# An antibody Fv against a Vibrio TusA family sulfurtransferase

The starting design was an antibody Fv lying across a helix and a neighbouring strand of a TusA family sulfurtransferase from Vibrio. Nothing here was measured: structures and outcomes alike were computed. Residues are numbered sequentially along each chain, not by an antibody scheme.

Target: MAIQTLDLCQERCPMSLLLVKRSFKPLGLDEQLHVQLTDESSIRDILNYLMMQNADVDCSKAGNVTTLTVSKQENL

Starting design: VH: DVQLVESGGGLVQPGGSRKLSCSASGFTFSNSEMHWVRQAPEKGLEWVAYISPLSAIIYYADTVKGRFTISRDDPKNTLFLQMTSLRSEDTAMYYCVRDSPLRRGEYIFFWGQGTTLTVSS VL: DIVMTQATSSVPVTPGESVSISCRSSKSLQLYFLKAKLYWFLQRPGQSPQLLIYRASTRASGVPDRFSGSGSGTAFTLTISRLEAEDVGVYYCMQTFEAPYTFGAGTKLELK

A model of the two together, with the target as the first chain:
């Protein structure tokens, strides 16, 4: 299993969402994408996108940084 | 089979130092999120520290911050807890814990059998 | 720090009955529509803890379906239907929503 990390703490929408789309679309079933974010609008928009893609998403917070752990699901 | 085997406990005097080890097998250790969790005699569970894959993110409980250091040696499949300035309230069973999502949305939170640290004069 | 409260410290039980254990958090464990970062563990006498439930309501692999988790936000419940003798021990809730991560104080189930 490979882990890809996106540190988007210095990014805002629309760039933050575009970077997530770029990394998520080619993501393999045995891979994970870890996204670090601070911007609340970016978090909301990215979560909405990932929900529409039926991704599996977890989160954790420390201070003002939110980390999303993203994987693809095989079938729903 | 997944195994986590803790070692390095024992008796230590207050103010002393000790390094705990946890040997991992049966899974890809380098991709796993790892914790140390402790349990004082006849008490509840207390989270101690967390380390992410590649040691990119590390968190500590307030009770140990500045005294304990979590680390990992991924080529050797080993998790460490370096403890200094030990106090009697650090006396506990110390568990090594794997906290990792698996494929297909499954999840594992797997506990070793623990190693006992006793801090006493 | 997020405080996890298990108000009941001990519950005497009889095999075959249904039992519910409560856990409350001082702060929501959910980010928007994601499931709460809430776990349930069982520690049987003399053993290491084992995972029962993650994401508030998802059973871990190999856990019998008599164990179920429910709740969201700040209030969570573990329900054991048709309790078996082997289900005695201490039940802990834990959050990993926000560091530092925290456990409840535990709820002990013991045979009458």
């Amino acid at each position: 299993m490979a882990i890809q990390t996106l540190d988007l703490c210095q990014e805002r929408c629309p760039m933050s969402l575009l970077l997530v789309k770029r990394s998520f679309k080619p993501l393999g079933l045995d891979e994970q994408l870890h996204v670090q974010l601070t911007d609340e609008s970016s978090i909301r928009d990215i979560l909405n996108y990932l929900m529409m893609q039926n991704a599996d998403v977890d989160c954790s917070k420390a201070g003002n940084v939110t980390t999303l752990t993203v994987s693809k699901q095989e079938n729903l | 089979d997944v195994q986590l085997v803790e070692s390095g406990g024992g008796l230590v005097q207050p103010g002393g130092s000790r390094k705990l080890s946890c040997s991992a097998s049966g899974f890809t250790f380098s991709n796993s999120e790892m914790h140390w969790v402790r349990q004082a005699p006849e008490k509840g569970l207390e989270w101690v520290a967390y380390i992410s894959p590649l040691s990119a993110i590390i968190y500590y409980a307030d009770t140990v911050k500045g005294r304990f250091t979590i680390s990992r040696d991924d080529p050797k499949n080993t998790l460490f807890l370096q403890m200094t300035s030990l106090r009697s309230e650090d006396t506990a069973m110390y568990y090594c814990v794997r906290d990792s999502p698996l494929r297909r949305g499954e999840y594992i939170f797997f506990w070793g059998q623990g190693t006992t640290l006793t801090v006493s004069s | 720090d997020i405080v996890m409260t298990q108000a009941t410290s001990s519950v005497p039980v009889t095999p075959g009955e249904s039992v519910s254990i409560s856990c409350r958090s001082s702060k929501s464990l959910q980010l928007y529509f994601l499931k709460a970062k809430l776990y349930w563990f069982l520690q049987r006498p003399g053993q290491s803890p084992q995972l029962l439930i993650y994401r508030a309501s998802t059973r871990a692999s190999g856990v019998p379906d008599r164990f179920s988790g429910s709740g969201s936000g700040t209030a969570f419940t573990l329900t054991i239907s048709r309790l078996e003798a082997e289900d005695v021990g201490v039940y802990y809730c834990m959050q990993t929503f926000e560091a530092p991560y925290t456990f409840g104080a535990g709820t002990k189930l013991e045979l009458k």

In CDR-L1, light-chain Leu31, Tyr32, Phe33 and Leu34 gathered around Leu47 on the target's helix. Along the target's strand, light-chain Arg55 paired with Asp56 and Asp58, while light-chain Phe97 and Ala99 made backbone hydrogen bonds to Lys61. Heavy-chain Asn31 met the target's Met1, and heavy-chain Arg103 and Arg104 formed salt bridges to the target's Asp30 and Glu74.

Each mutant was built on the best design so far, the parent, and compared with it.

## 1. Light-chain Y32L, A36P and F97L

The mutant with light-chain Y32L, A36P and F97L was predicted to bind less tightly than the parent. Leu32 still packed on the target's Arg44 and Leu47 but gave up Ile43 and the tyrosine's hydrogen bond to Glu40. Leu97 kept its backbone bond without the ring's packing on the target's Cys59 and Lys61. Position 36 had no steady contact either way.

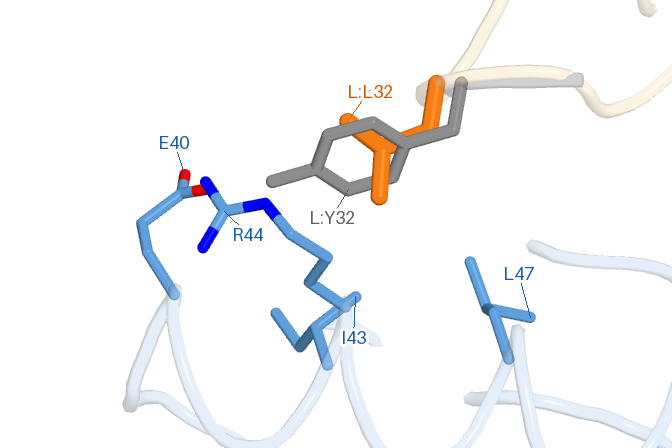
Light-chain Y32L beside target Glu40, Ile43, Arg44 and Leu47, with the old side chain gray, the new one orange and target residues blue. Only one of the repeated predictions is pictured each time, with dashes for its possible hydrogen bonds; some don't hold up in repeat predictions, and the text doesn't count them.

## 2. Heavy-chain N31D and P101L, light-chain Y32L

With heavy-chain N31D and P101L and light-chain Y32L, predicted binding held about steady, and the parent stayed. Asp31 lost the asparagine's hydrogen bond to the target's Met1, and Leu101 in CDR-H3 only brushed the surface. Leu32 shed the same contacts as before, so those were apparently dispensable, or offset by the other replacements.

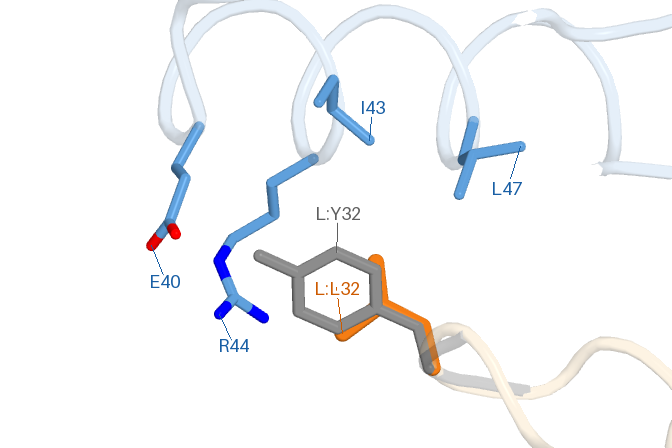
Light-chain Y32L with target Glu40, Ile43, Arg44 and Leu47.

## 3. Heavy-chain Y107R, light-chain Y32F and F97L

Carrying heavy-chain Y107R and light-chain Y32F and F97L, the binder formed a weaker modelled interaction than the parent. Arg107 gained a salt bridge to the target's Asp58, and Phe32 kept its helix packing but had no hydroxyl for Glu40. As in the first mutant, Leu97 lost its packing and light-chain Tyr101 let go of the target's Ser60, making position 97 a suspect.

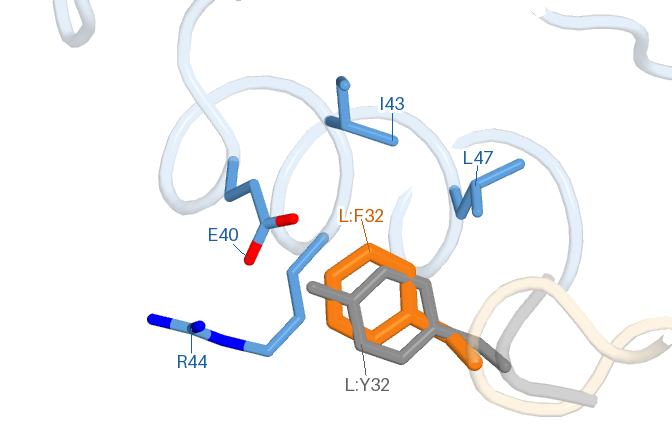
Light-chain Y32F with target Glu40, Ile43, Arg44 and Leu47.

## 4. Heavy-chain N31S, light-chain F33G and F97M

With heavy-chain N31S and light-chain F33G and F97M, the computed complex appeared less stable than the parent's. Ser31 only grazed the target's N-terminus, and Gly33 had no side chain to cover the target's Leu47 and Met51. Flexible Met97 did not reproduce the flat ring's packing on the strand.

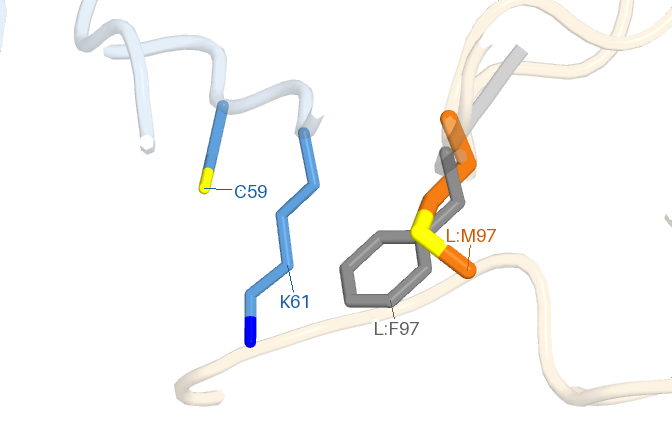
Light-chain F97M with target Cys59 and Lys61.

## 5. Heavy-chain R104W, light-chain L34F and R55Y

The binder carrying heavy-chain R104W and light-chain L34F and R55Y fell far short of the parent in predicted binding. The neutral aromatics at 104 and 55 lost the salt bridges to the target's Glu74, Asp56 and Asp58. Phe34 kept the leucine's contacts and added the target's Asp58, but the pose shifted, perhaps through added bulk or lost charge pairing.

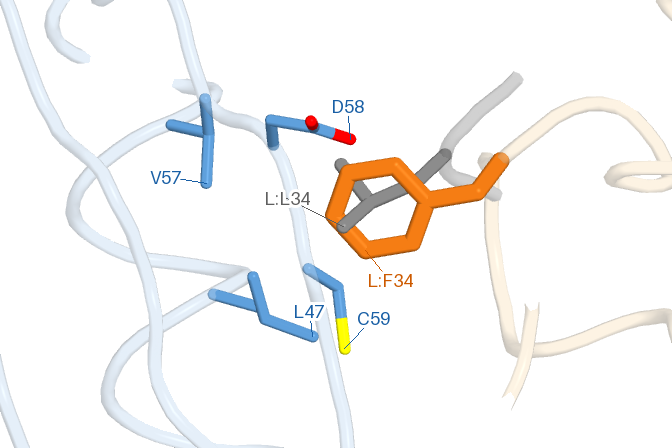
Light-chain L34F with target Leu47, Val57, Asp58 and Cys59.

## 6. Light-chain Y32S, F33S and K37R

The light-chain Y32S, F33S and K37R mutant was expected to bind far less tightly than the parent. Arg37 bridged to the target's Asp58 but dropped the lysine's hydrogen bond to the Cys59 backbone. The small, polar serines all but left the helix, and uncovering that hydrophobic patch was probably the larger cost.

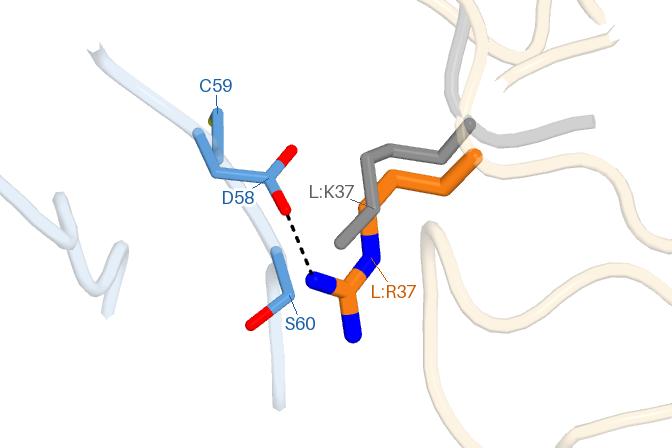
Light-chain K37R with target Asp58, Cys59 and Ser60.

## 7. Heavy-chain N31D, I57L and P101L

For heavy-chain N31D, I57L and P101L, the takeaway was improved predicted binding. Here Asp31 kept the hydrogen bond to the target's Met1 and also packed on Ile3, while Leu57 in CDR-H2 settled on the target's Thr67. Leu101 made a backbone hydrogen bond to the target's Gln32, possibly helped by removing proline's constraint. Light-chain Tyr32 lost its bond to the target's Glu40, again suggesting that it was dispensable. The three replacements were carried forward together, with none individually credited.

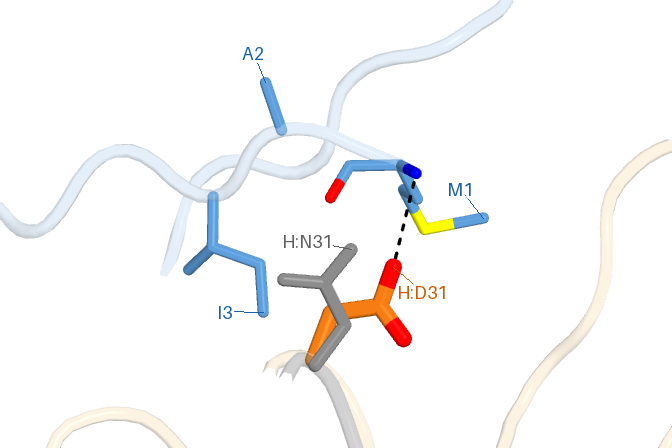
Heavy-chain N31D with target Met1, Ala2 and Ile3.

## 8. Light-chain L31F, T96S and F97Y

With light-chain L31F, T96S and F97Y, the modelled interaction was far weaker than the new parent's. Phe31 reached further, to the target's Lys61 and Thr66, and Tyr97 gained a hydrogen bond to Lys61 but left Cys59. Ser96 lost the backbone bond to the target's Ser60, and light-chain Lys37 lost its bond to Cys59. The larger rings may have disturbed the fit along the strand.

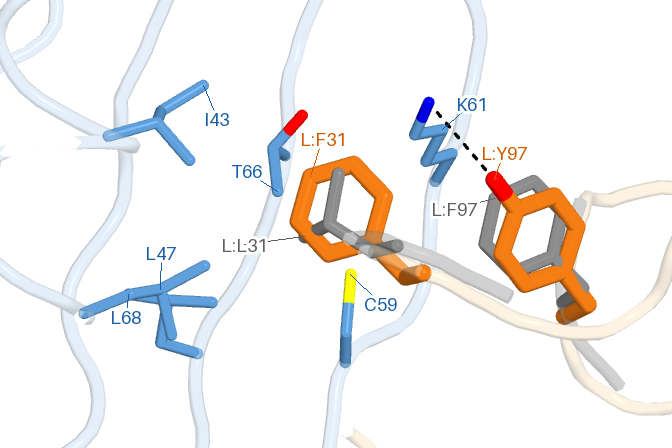
Light-chain L31F and F97Y with target Ile43, Leu47, Cys59, Lys61 and Thr66.

## 9. Heavy-chain D31I, light-chain Y32S and F97D

Carrying heavy-chain D31I and light-chain Y32S and F97D, the complex appeared far less stable in the prediction. Ile31 packed on the target's Met1 and Ile3 without the hydrogen bond. Ser32 left the helix, Asp97 kept only its backbone bond, and light-chain Leu31 and Leu34 both lost packing, as though the hydrophobic cluster had loosened without its rings.

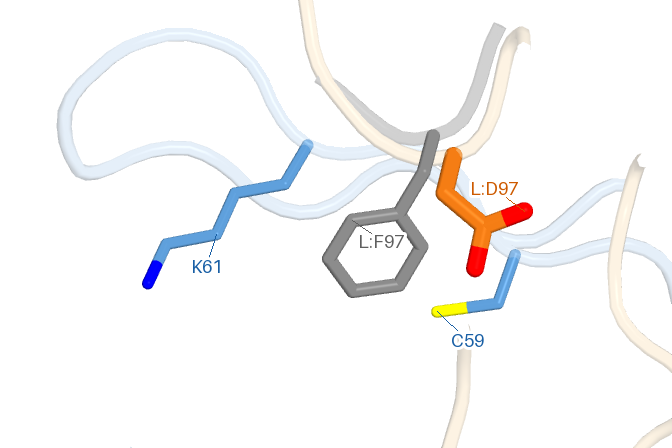
Light-chain F97D with target Cys59 and Lys61.

## 10. Heavy-chain D31F, E33L and Y59R

The mutant with heavy-chain D31F, E33L and Y59R greatly underperformed the parent in predicted binding. Phe31 lay on the target's N-terminus without hydrogen bonding, and heavy-chain Leu57 came off the target's Thr67. Arg59 packed on the target's Ala62 as tyrosine had, and position 33 had no steady contact before or after. These modest changes did not explain so large a drop.

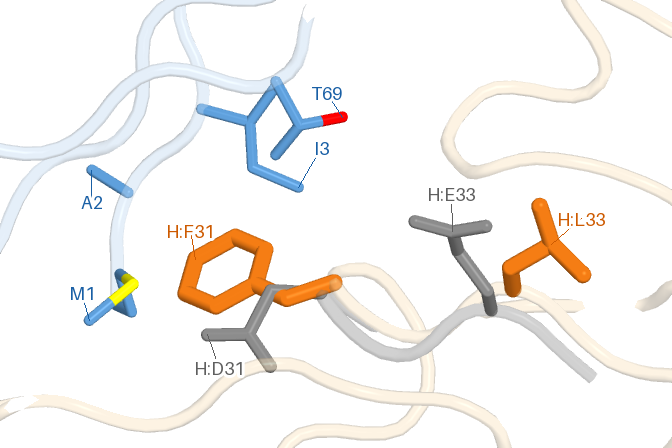
Heavy-chain D31F and E33L with target Met1, Ala2, Ile3 and Thr69.

## 11. Heavy-chain D31W and Y59M, light-chain A99E

The variant with heavy-chain D31W and Y59M and light-chain A99E was predicted to bind less tightly than the parent. Bulky Trp31 hardly reached the target's Met1, and Met59 lost Ala62. Glu99 preserved the alanine's contacts but formed no salt bridge with the target's Lys61, so its charge brought no evident return.

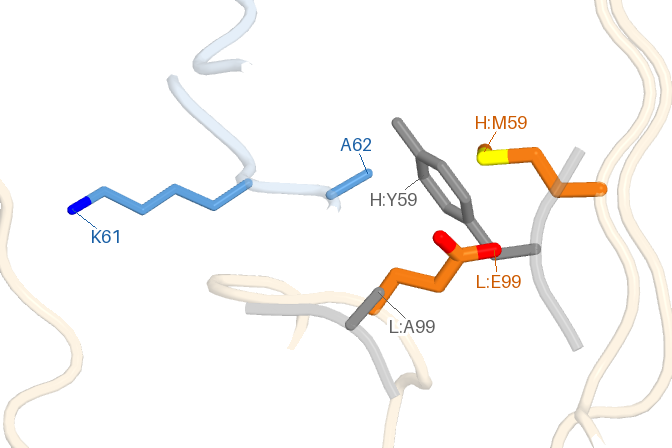
Light-chain A99E and heavy-chain Y59M with target Lys61 and Ala62.

## 12. Heavy-chain R104H, light-chain Y32E and A99D

With heavy-chain R104H and light-chain Y32E and A99D, predicted binding deteriorated sharply. Glu32 kept its packing and gained a salt bridge to the target's Arg44, while Asp99 held the alanine's contacts. The shorter, largely neutral His104 lost the bridge to the target's Glu74. That loss may have counted, as may placing a carboxylate beside the target's hydrophobic Leu47.

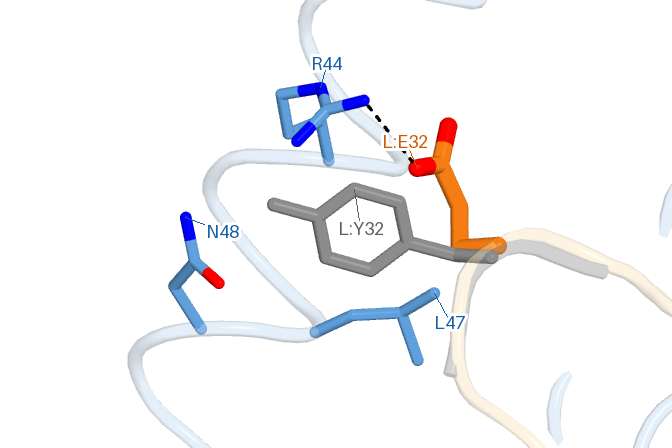
Light-chain Y32E with target Arg44, Leu47 and Asn48.

## 13. Heavy-chain L57V and Y59F, light-chain L34N

Carrying heavy-chain L57V and Y59F and light-chain L34N, the binder made a much weaker computed interaction than the parent. The shorter Val57 no longer reached the target's Thr67, while Phe59 still packed on Ala62. Asn34 traded packing on the target's Leu47 and Val57 for a hydrogen bond to the Val57 backbone, probably a poor exchange in so apolar a site.

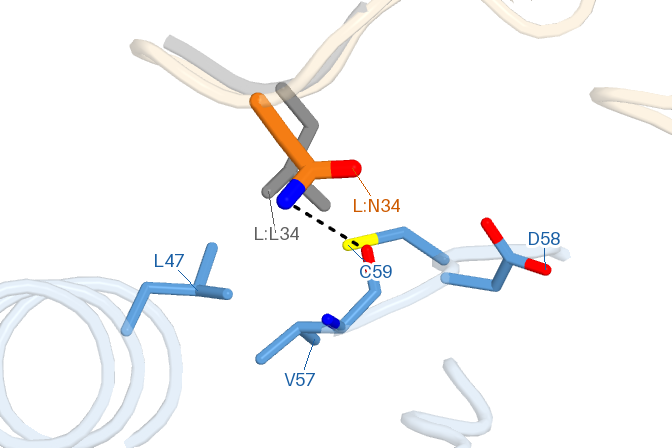
Light-chain L34N with target Leu47, Val57, Asp58 and Cys59.

## 14. Light-chain L31F, R55H and F97D

With light-chain L31F, R55H and F97D, the modelled complex appeared less stable than the parent's. Phe31 left the target's Leu47 and reached Lys61 and Thr66, while Asp97 swapped its packing and backbone bond for a salt bridge to Lys61. His55 lost the target's Asp56 and Asp58. The pose shifted, as it had with Tyr55, suggesting that the arginine helped register the binder on the strand.

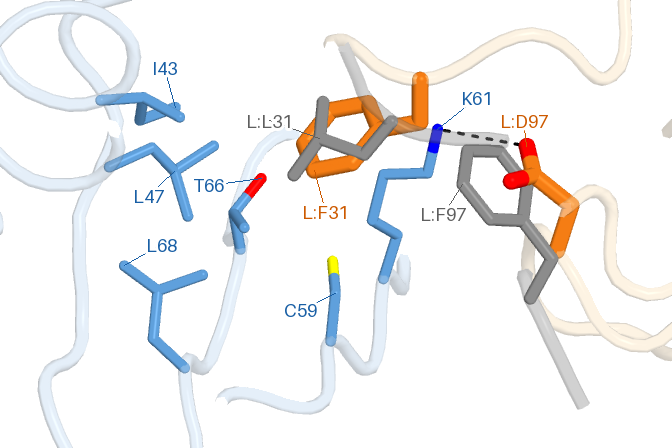
Light-chain L31F and F97D with target Ile43, Leu47, Cys59, Lys61 and Thr66.

## 15. Heavy-chain Y59F, R103I and R104N

The binder with heavy-chain Y59F, R103I and R104N trailed the parent in predicted binding. Phe59 again held the target's Ala62. Ile103 packed on the target's Met1, Asp30 and Glu31, and Asn104 found no steady partner. Both had given up their salt bridges, and apolar packing seemed a poor substitute against these acidic loops.

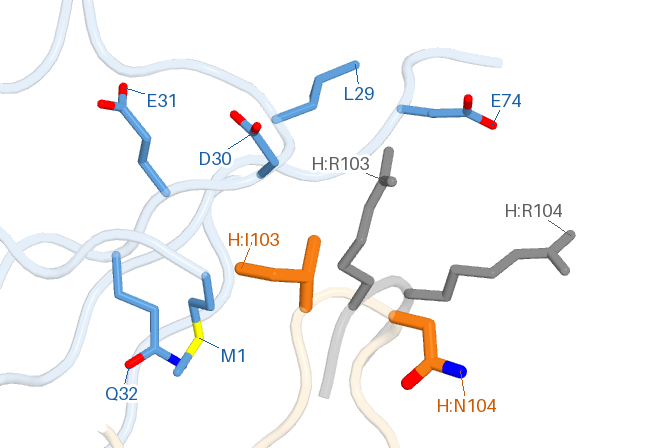
Heavy-chain R103I and R104N with target Met1, Asp30, Glu31 and Glu74.

## 16. Heavy-chain A56L and Y107R, light-chain A36P

The mutant with heavy-chain A56L and Y107R and light-chain A36P was expected to bind more tightly than the parent. Arg107 bridged to the target's Asp58, which tyrosine had only skimmed. Heavy-chain Leu101 gained packing on the target's Asp58 and Thr69, and heavy-chain Arg103 added a bridge to Glu74. Leu56 just grazed the target's Thr5, and Pro36 had no steady contact.

Added positive charge plausibly suited this acidic surface, though no replacement was isolated. Y107R and A36P had each appeared earlier in a mutant predicted to be weaker, both times alongside light-chain F97L. All three replacements were carried forward.

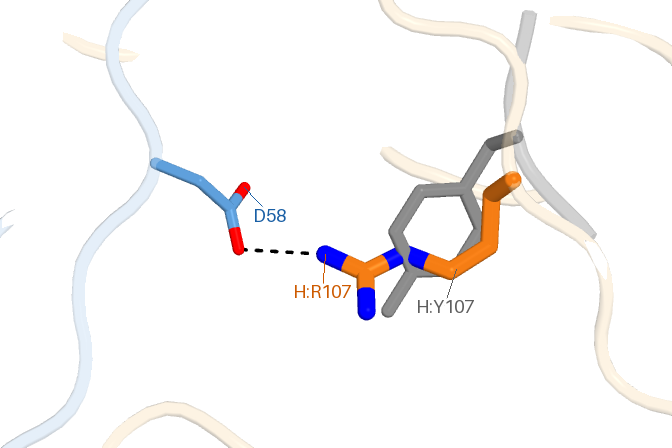
Heavy-chain Y107R with target Asp58.

## 17. Light-chain K35P, T58S and F97L

For light-chain K35P, T58S and F97L, the result was a steep fall in predicted binding. Positions 35 and 58 had no steady contact before or after. Leu97 again lost the ring's packing, and light-chain Leu31 came away from the target's Ile43 and Leu47. Proline may also have distorted CDR-L1.

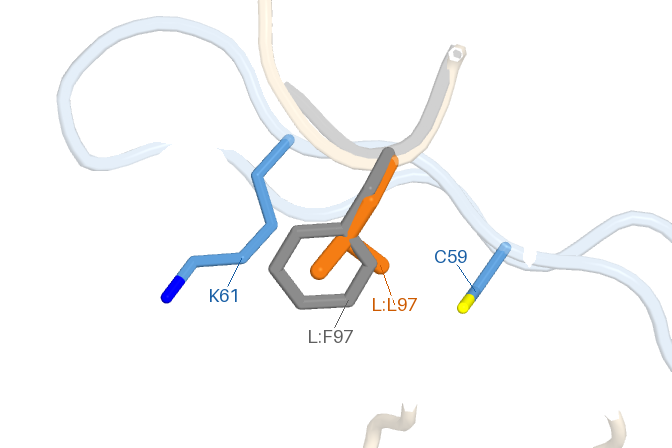
Light-chain F97L with target Cys59 and Lys61.

## 18. Heavy-chain I108T, light-chain Q30R and T96D

Carrying heavy-chain I108T and light-chain Q30R and T96D, the binder formed a modelled interaction that roughly matched the parent's, and the parent stayed. Positions 108 and 30 remained without steady contacts. Asp96 kept the backbone bond to the target's Ser60, and its like charge near the target's Asp58 brought no clear net penalty.

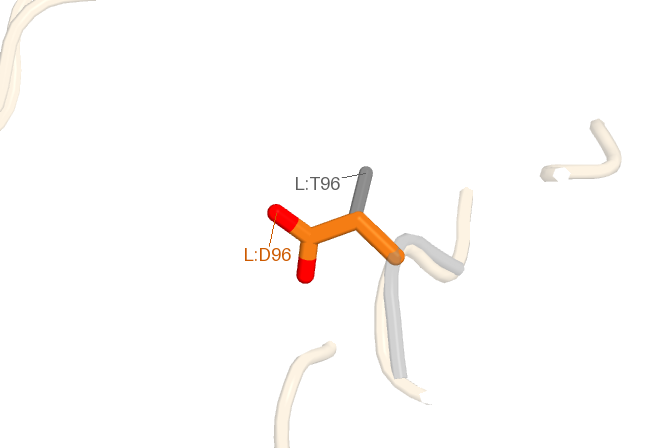
Light-chain T96D, with no target residue near enough to be drawn.

## What the target wants from a binder

The best design was the sixteenth mutant, with heavy-chain N31D, A56L, I57L, P101L and Y107R and light-chain A36P. It was predicted to bind far better than the start, with a confidently modelled interface.

Final design: VH: DVQLVESGGGLVQPGGSRKLSCSASGFTFSDSEMHWVRQAPEKGLEWVAYISPLSLLIYYADTVKGRFTISRDDPKNTLFLQMTSLRSEDTAMYYCVRDSLLRRGERIFFWGQGTTLTVSS VL: DIVMTQATSSVPVTPGESVSISCRSSKSLQLYFLKPKLYWFLQRPGQSPQLLIYRASTRASGVPDRFSGSGSGTAFTLTISRLEAEDVGVYYCMQTFEAPYTFGAGTKLELK

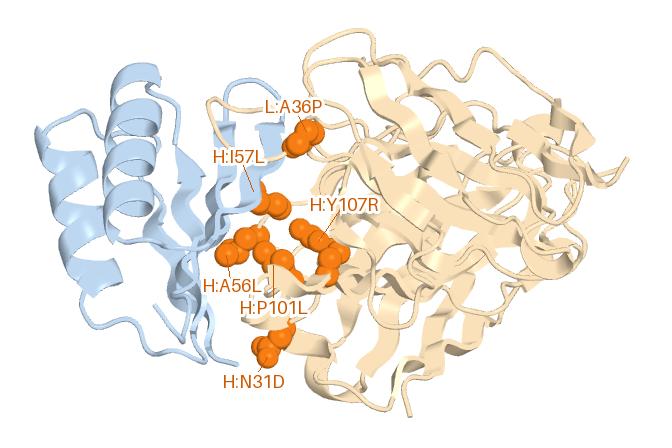
The final complex, with the target pale blue, the binder pale orange and side chains that differ from the start as orange spheres.

Because replacements came in groups, preferences at single positions remain inferences. The predictions favored hydrophobic cover around the target's Leu47, with leucines at light-chain 31 and 34, phenylalanine at 33 and a sizeable side chain such as tyrosine at 32. They also favored light-chain Phe97 against the target's Cys59 and Lys61, with the CDR-L3 backbone bonds intact; every mutant that replaced it fared worse.

The target's acidic Asp30, Asp56, Asp58 and Glu74 were best met by arginines at heavy-chain 103, 104 and 107 and light-chain 55, supported by light-chain Lys37. Elsewhere on the heavy chain, the favored design had a small hydrogen-bonding residue at 31 for the target's Met1, tyrosine at 59 against Ala62, and leucine at 101 against Asp58 and Thr69.

The predictions argued against small or polar residues in the CDR-L1 cluster, larger rings in place of its leucines, hydrophobic residues at heavy-chain 31, and removing the arginines. A new salt bridge did not rescue mutants that gave up hydrophobic packing or an existing charge pair.